# Changing a nanobody against an ArsR-type helix-turn-helix protein

The binder covers a mostly helical surface of an HTH arsR-type domain-containing protein from Thermoprotei. Valines and leucines lie among charged side chains there, and a short loop offers backbone groups for hydrogen bonding.

Target sequence: MGRPADADQYVRVLRLLVNTLKDDVRVSLLVELATQGPCSLHSLSRRLGVGHRKVGRALKQLESLGVIRVHSITAGGGRKYKFYSVDEAVGSVLREALKSSHTPT

Starting nanobody: QVQLVESGGGLVQAGGSLRLSCAVSGRTLRVYSMGWFRQAPGKEREFVAGINLISGKTYVADSAKGRFTISRDNAKNSVYLQMDSLKPEDTALYYCAAGRGIDVSRARRPEDYDYWGQGTQVTVSS

All structures and effects on binding described here are predicted by computation, and none is measured. Residues are numbered sequentially along each chain, without an antibody numbering scheme.

At the start, the binder's CDR1 loop lies against target V31, E32 and L98, CDR2 covers the area around target V25, L48 and V50, and CDR3 meets the backbone of target R47. Each design is made from, and compared with, the best so far, called the reference. The starting nanobody is the first reference.

1. The first design changes N to K at position 52, G to T at position 101 and I to L at position 102. Binder N52 hydrogen-bonds to the backbone of target L48 and G49, G101 to that of target R47, and I102 grazes target G49. The modelled interaction stays about the same, so the reference is kept. The binder shifts, placing L102 against target D24, V25 and V50 with a backbone bond to L48. K52 meets target D24, and T101 brushes target L48 and G49. Binder I54 loses much of its packing, so gains and losses may cancel.

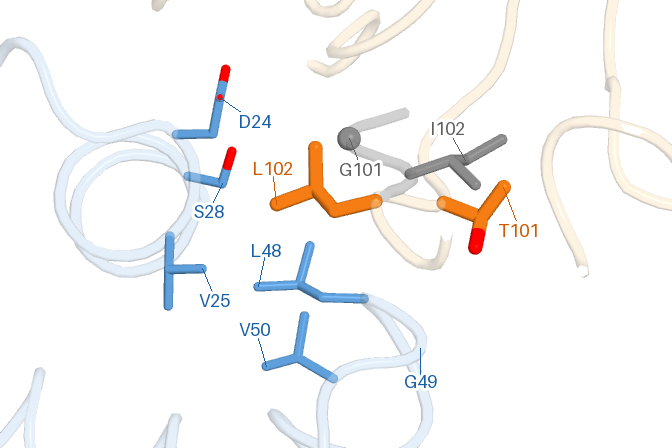
I to L at position 102 and G to T at position 101 near target D24, V25, L48 and V50, with old side chains gray, new ones orange and target residues blue. In every panel, a dashed line is a polar contact in that particular model; the text counts only contacts that most of the models share.

2. Next comes Y to L at position 32, where the tyrosine hydrogen-bonds to target E32 and rests against R47 and L48. The modelled interaction gets much weaker, and no reliable binding arrangement emerges. Leucine has neither the hydroxyl nor the broad ring, and both losses may matter.

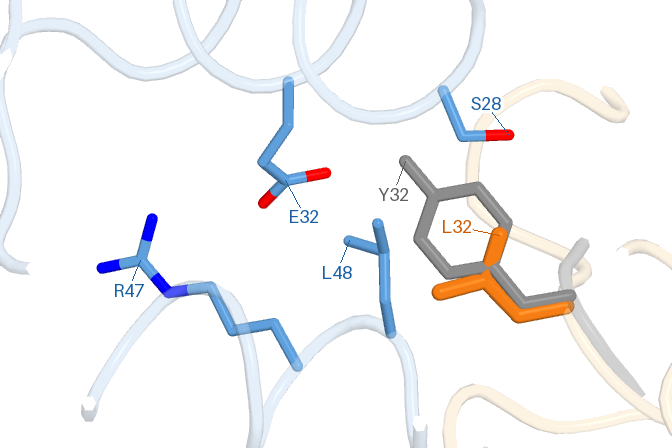
Y to L at position 32, with target S28, E32, R47 and L48.

3. This design combines G to V at position 26, R to H at position 30 and Y to R at position 32. Binder G26 skims target T103, R30 forms a salt bridge with target E32, and Y32 hydrogen-bonds to the same glutamate. The result is a far weaker modelled interaction, with the binder's placement uncertain. Disturbing both partners of the glutamate is a plausible cause, though no change is isolated.

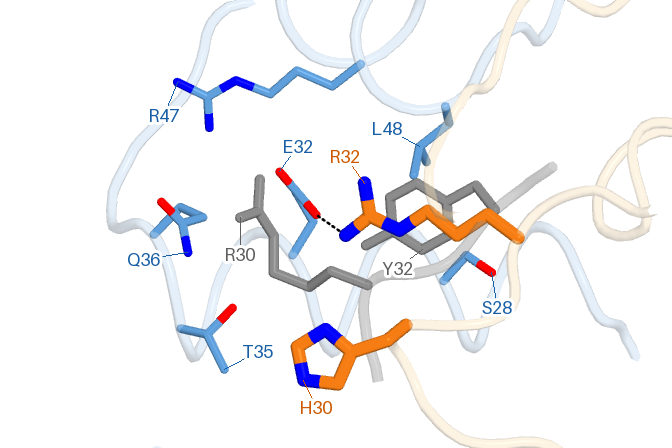
Y to R at position 32 and R to H at position 30, near target E32, Q36 and R47.

4. The changes are R to Q at position 30, L to R at position 53 and I to K at position 54. R30 pairs with target E32, L53 just reaches target D24, and I54 sits among target D24, V25, S28, L48 and V50. The modelled interaction weakens sharply, leaving no dependable pose. Losing the salt bridge, putting a charge into a largely nonpolar patch, or both could be responsible.

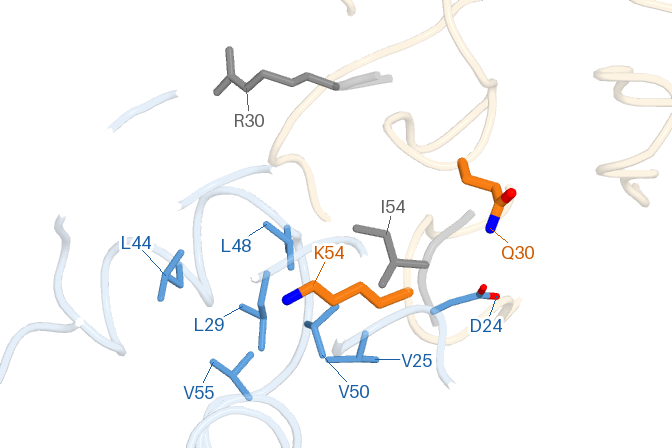
I to K at position 54 and R to Q at position 30, with target D24, V25, L48 and V50.

5. Changing I to V at position 54 shortens the side chain lying on that same patch. The modelled interaction gets stronger, and this design becomes the reference. Valine keeps target V25, S28, L48 and V50 but leaves D24, while binder Y32 gains packing against target E32. The smaller group may fit the patch without crowding the charged aspartate.

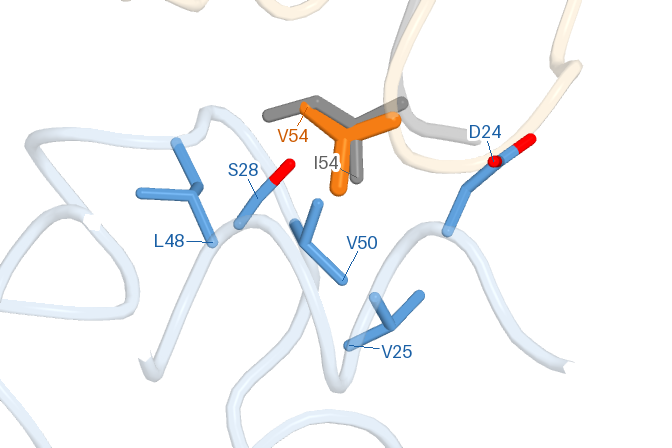
I to V at position 54 among target D24, V25, S28, L48 and V50.

6. Binder L29, which lies against target V31 and L98, is replaced in a change of L to P at position 29. A much weaker modelled interaction follows, and the binder cannot be placed with confidence. Proline probably removes nonpolar contact and may also distort CDR1 by restricting its backbone.

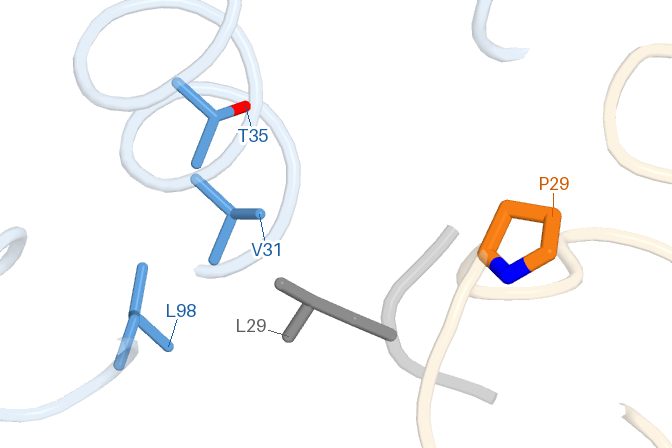
L to P at position 29, with target V31, T35 and L98.

7. The same leucine, on target V31 and L98, undergoes a change of L to Y at position 29. The modelled interaction is essentially unchanged, and the reference keeps leucine. Tyrosine retains contact with target L98 but not V31, and binder Y32 loses its packing on target E32. The site appears to tolerate a ring without profiting from it.

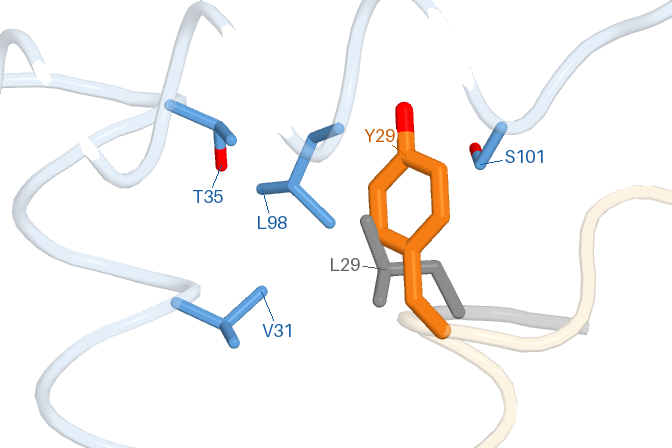
L to Y at position 29 beside target V31, T35, L98 and S101.

8. Here the only change is I to L at position 102, where isoleucine lightly touches target G49. The modelled interaction holds about level, and the change is not kept. Leucine makes the same marginal contact, so in this pose the shape of the side chain probably matters little.

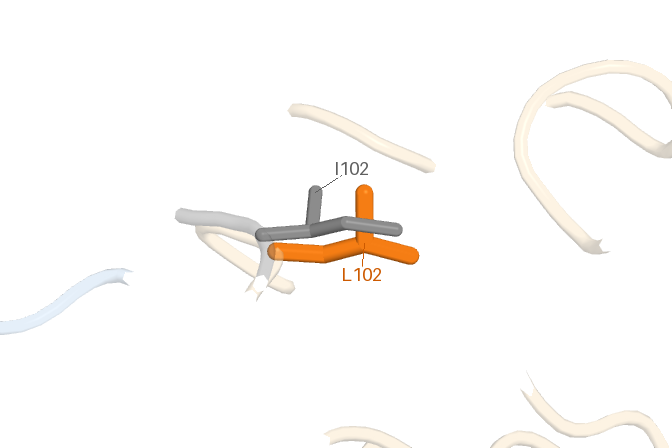
I to L at position 102, with no target residue near enough to be drawn.

9. A change of Y to K at position 32 replaces a residue that hydrogen-bonds to target E32 and packs against it and L48. The modelled interaction becomes far weaker, with no trustworthy pose. Lysine could in principle pair with the glutamate, but a flexible charged chain seems a poor substitute for the ring.

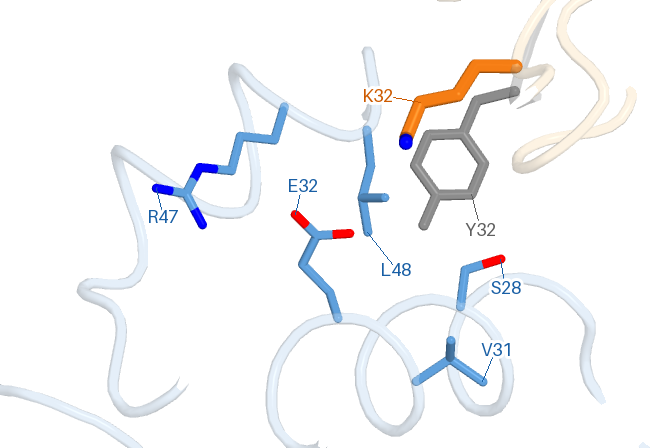
Y to K at position 32, with target S28, V31, E32 and L48.

10. With R to D at position 30, the charge is reversed on a residue that bridges to target E32 and leans on Q36. The modelled interaction weakens greatly, and the binder's position is unresolved. Aspartate cannot make that salt bridge and probably repels the glutamate.

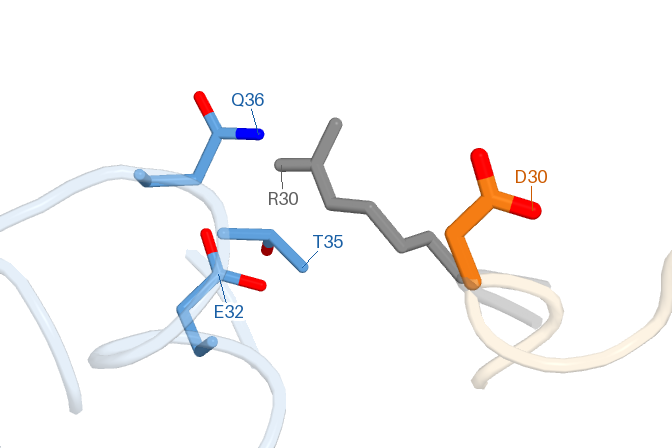
R to D at position 30 near target E32, T35 and Q36.

11. This design changes N to D at position 52, whose amide bonds to the backbone of target L48 and G49. The modelled interaction is much weaker, and no convincing pose results. Aspartate is similar in shape, but its side chain cannot donate hydrogen bonds, and its charge is likely unwelcome near backbone carbonyls.

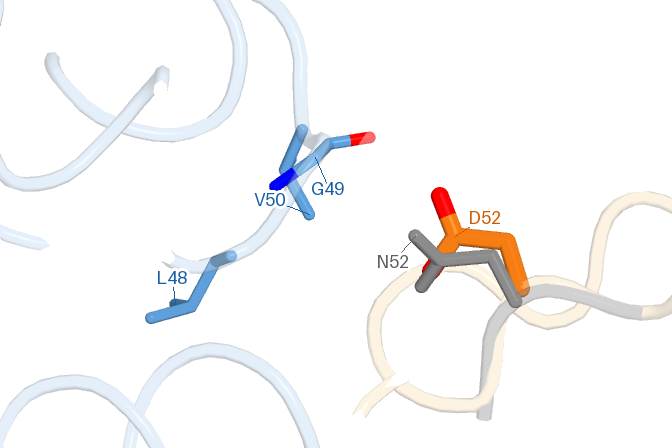
N to D at position 52, with target L48, G49 and V50.

12. Changing Y to W at position 32 enlarges the ring that contacts target E32 and L48. The modelled interaction gets weaker. Tryptophan lies against target S28, V31 and L48 but makes no hydrogen bond to E32. The loss is milder than with leucine or lysine, suggesting that aromatic packing does part of tyrosine's work and the hydroxyl adds to it.

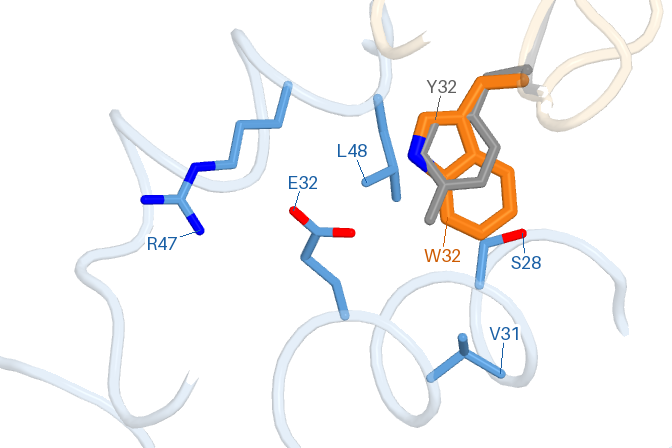
Y to W at position 32 among target S28, V31, E32 and L48.

13. The next design joins V to I at position 54, G to K at position 101 and I to L at position 102. V54 covers target V25, S28, L48 and V50, G101 bonds to the backbone of target R47, and I102 grazes target G49. The modelled interaction strengthens, and all three changes enter the reference. The binder shifts so that L102 occupies the patch of target D24, V25, S28, L48 and V50, with a backbone bond to L48. I54 moves to target D24 and V27, and K101 bonds to the backbone of target R46. Binder Y32 gains target S28 and V31, while N52 loses its backbone partners and framework R72 its salt bridge with target D24. Leucine alone does little in design 8, and a similar shift brings no gain in design 1, so the benefit probably depends on the combination.

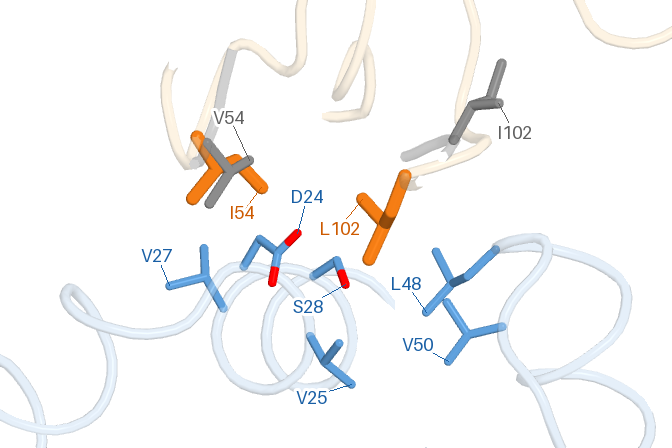
V to I at position 54 and I to L at position 102, with target D24, V25, V27, L48 and V50.

14. A change of R to Q at position 100 replaces an arginine lying against target R47, another positive residue. The modelled interaction gets stronger, making this the new reference. Glutamine still packs against target R47 and adds a hydrogen bond to E32, although binder S55 loses contact with target D24. Relief of repulsion and the new bond probably both help.

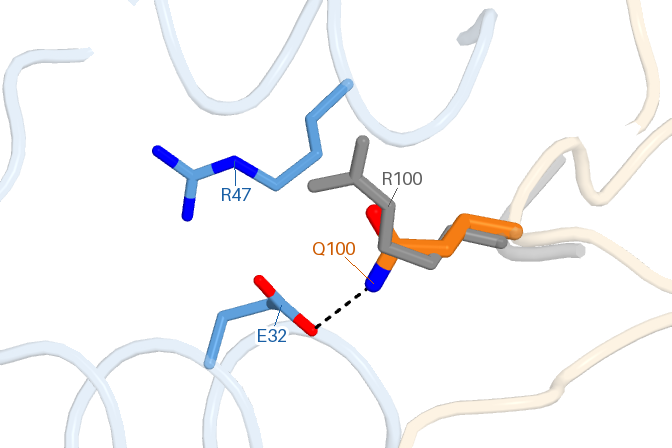
R to Q at position 100 beside target E32 and R47.

15. This design changes Y to N at position 32, where tyrosine now touches target S28, V31, E32 and L48 and hydrogen-bonds to E32. The outcome is a weaker modelled interaction. Asparagine only brushes target S28 and L48, while binder S55 regains target D24. Although polar, asparagine seems too short to fill the space or reach the glutamate.

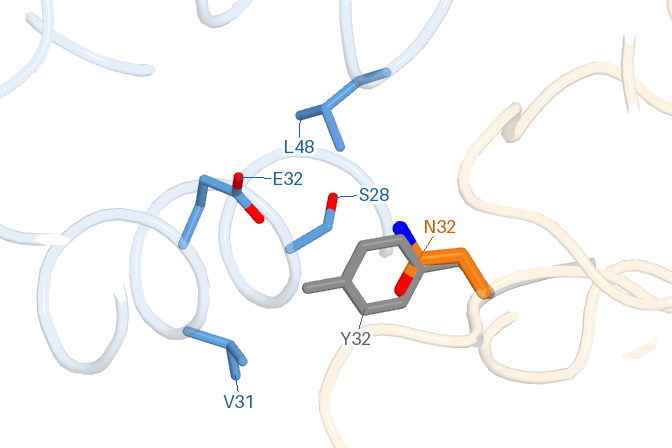
Y to N at position 32, with target S28, V31, E32 and L48.

16. The changes are L to F at position 29, R to W at position 30 and L to S at position 102. L29 rests on target V31 and L98, R30 pairs with target E32, and L102 fills the patch around target V25 and V50. The modelled interaction gets far weaker, and no pose is reliable. Loss of the salt bridge and of nonpolar packing could each contribute, but the effects cannot be separated.

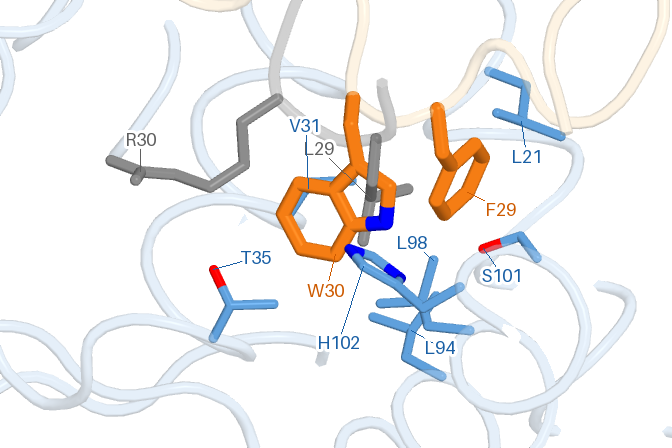
R to W at position 30 and L to F at position 29, near target V31, T35 and L98.

17. Next is I to Y at position 54, where isoleucine contacts target D24 and V27. The modelled interaction weakens. Tyrosine keeps those neighbours and adds target S28, so the contacts alone do not explain the loss. The ring may be too bulky here.

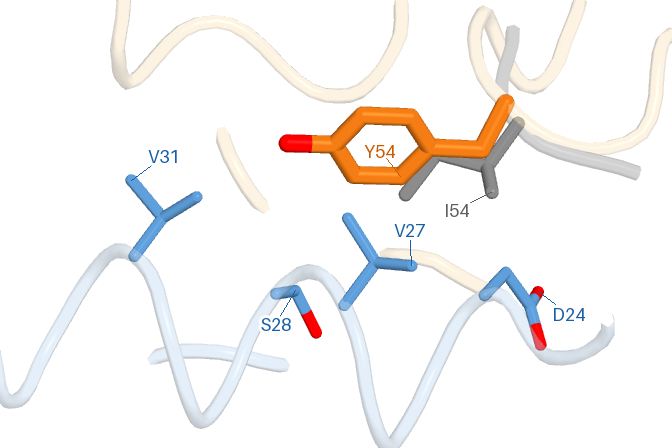
I to Y at position 54, with target D24, V27, S28 and V31.

18. Changing L to G at position 102 removes the side chain lodged among target D24, V25, S28, L48 and V50. The modelled interaction becomes much weaker. The binder shifts, with G102 bonding to the backbone of target R47 and N52 returning to that of target L48 and G49. Binder R30 gains target V31, while Y32 loses target S28 and V31. Leucine's packing therefore appears to anchor the reference pose.

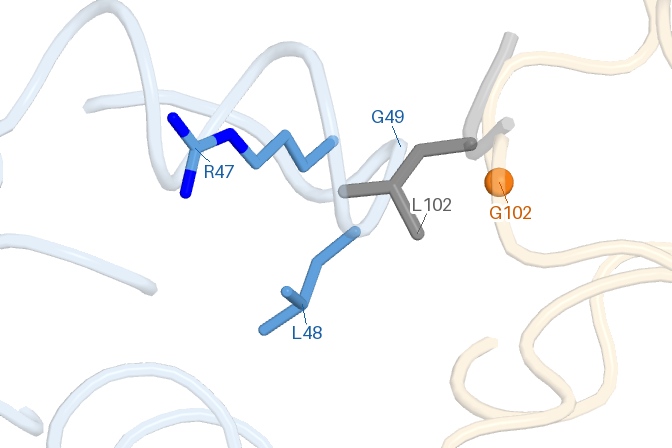
L to G at position 102 near target R47, L48 and G49.

Design 14 is the best overall, with a confidently predicted interface and a modelled interaction far stronger than at the start. It carries R to Q at position 100, G to K at position 101 and I to L at position 102, while position 54 has returned to isoleucine.

Final sequence: QVQLVESGGGLVQAGGSLRLSCAVSGRTLRVYSMGWFRQAPGKEREFVAGINLISGKTYVADSAKGRFTISRDNAKNSVYLQMDSLKPEDTALYYCAAGQKLDVSRARRPEDYDYWGQGTQVTVSS

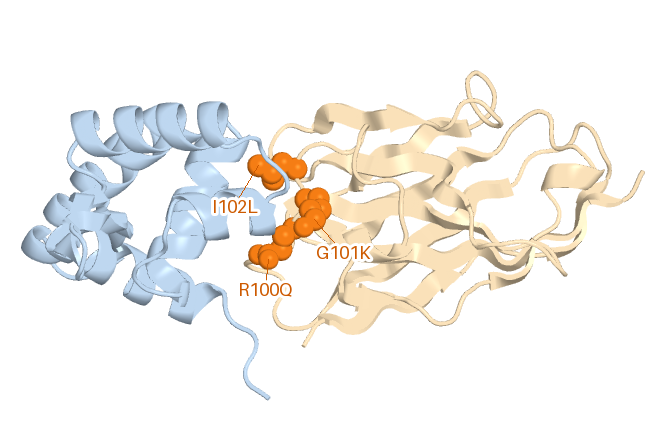
The whole final complex, with the target pale blue, the binder pale orange and side chains that differ from the start as orange spheres.

Against this target, the predictions favor an aliphatic side chain on the patch formed by target V25, L48 and V50. Binder L102 supplies it in the final pose, together with a backbone bond to target L48. Nonpolar packing continues through binder I54 on target V27 and binder L29 on target V31 and L98.

They also favor surrounding target E32 with complementary binder groups: a positive arginine at position 30, tyrosine's ring and hydroxyl at position 32, and a neutral amide at position 100. Binder N52, now bonded to target D24, and binder K101, bonded to the backbone of target R46, complete the polar contacts, although their separate worth in this pose is untested.

The changes to avoid, by these predictions, are proline at binder position 29, an acid at 30 or 52, replacement of the tyrosine at 32, a bulky ring at 54, a positive charge at 100 beside target R47, and removal of the side chain at 102.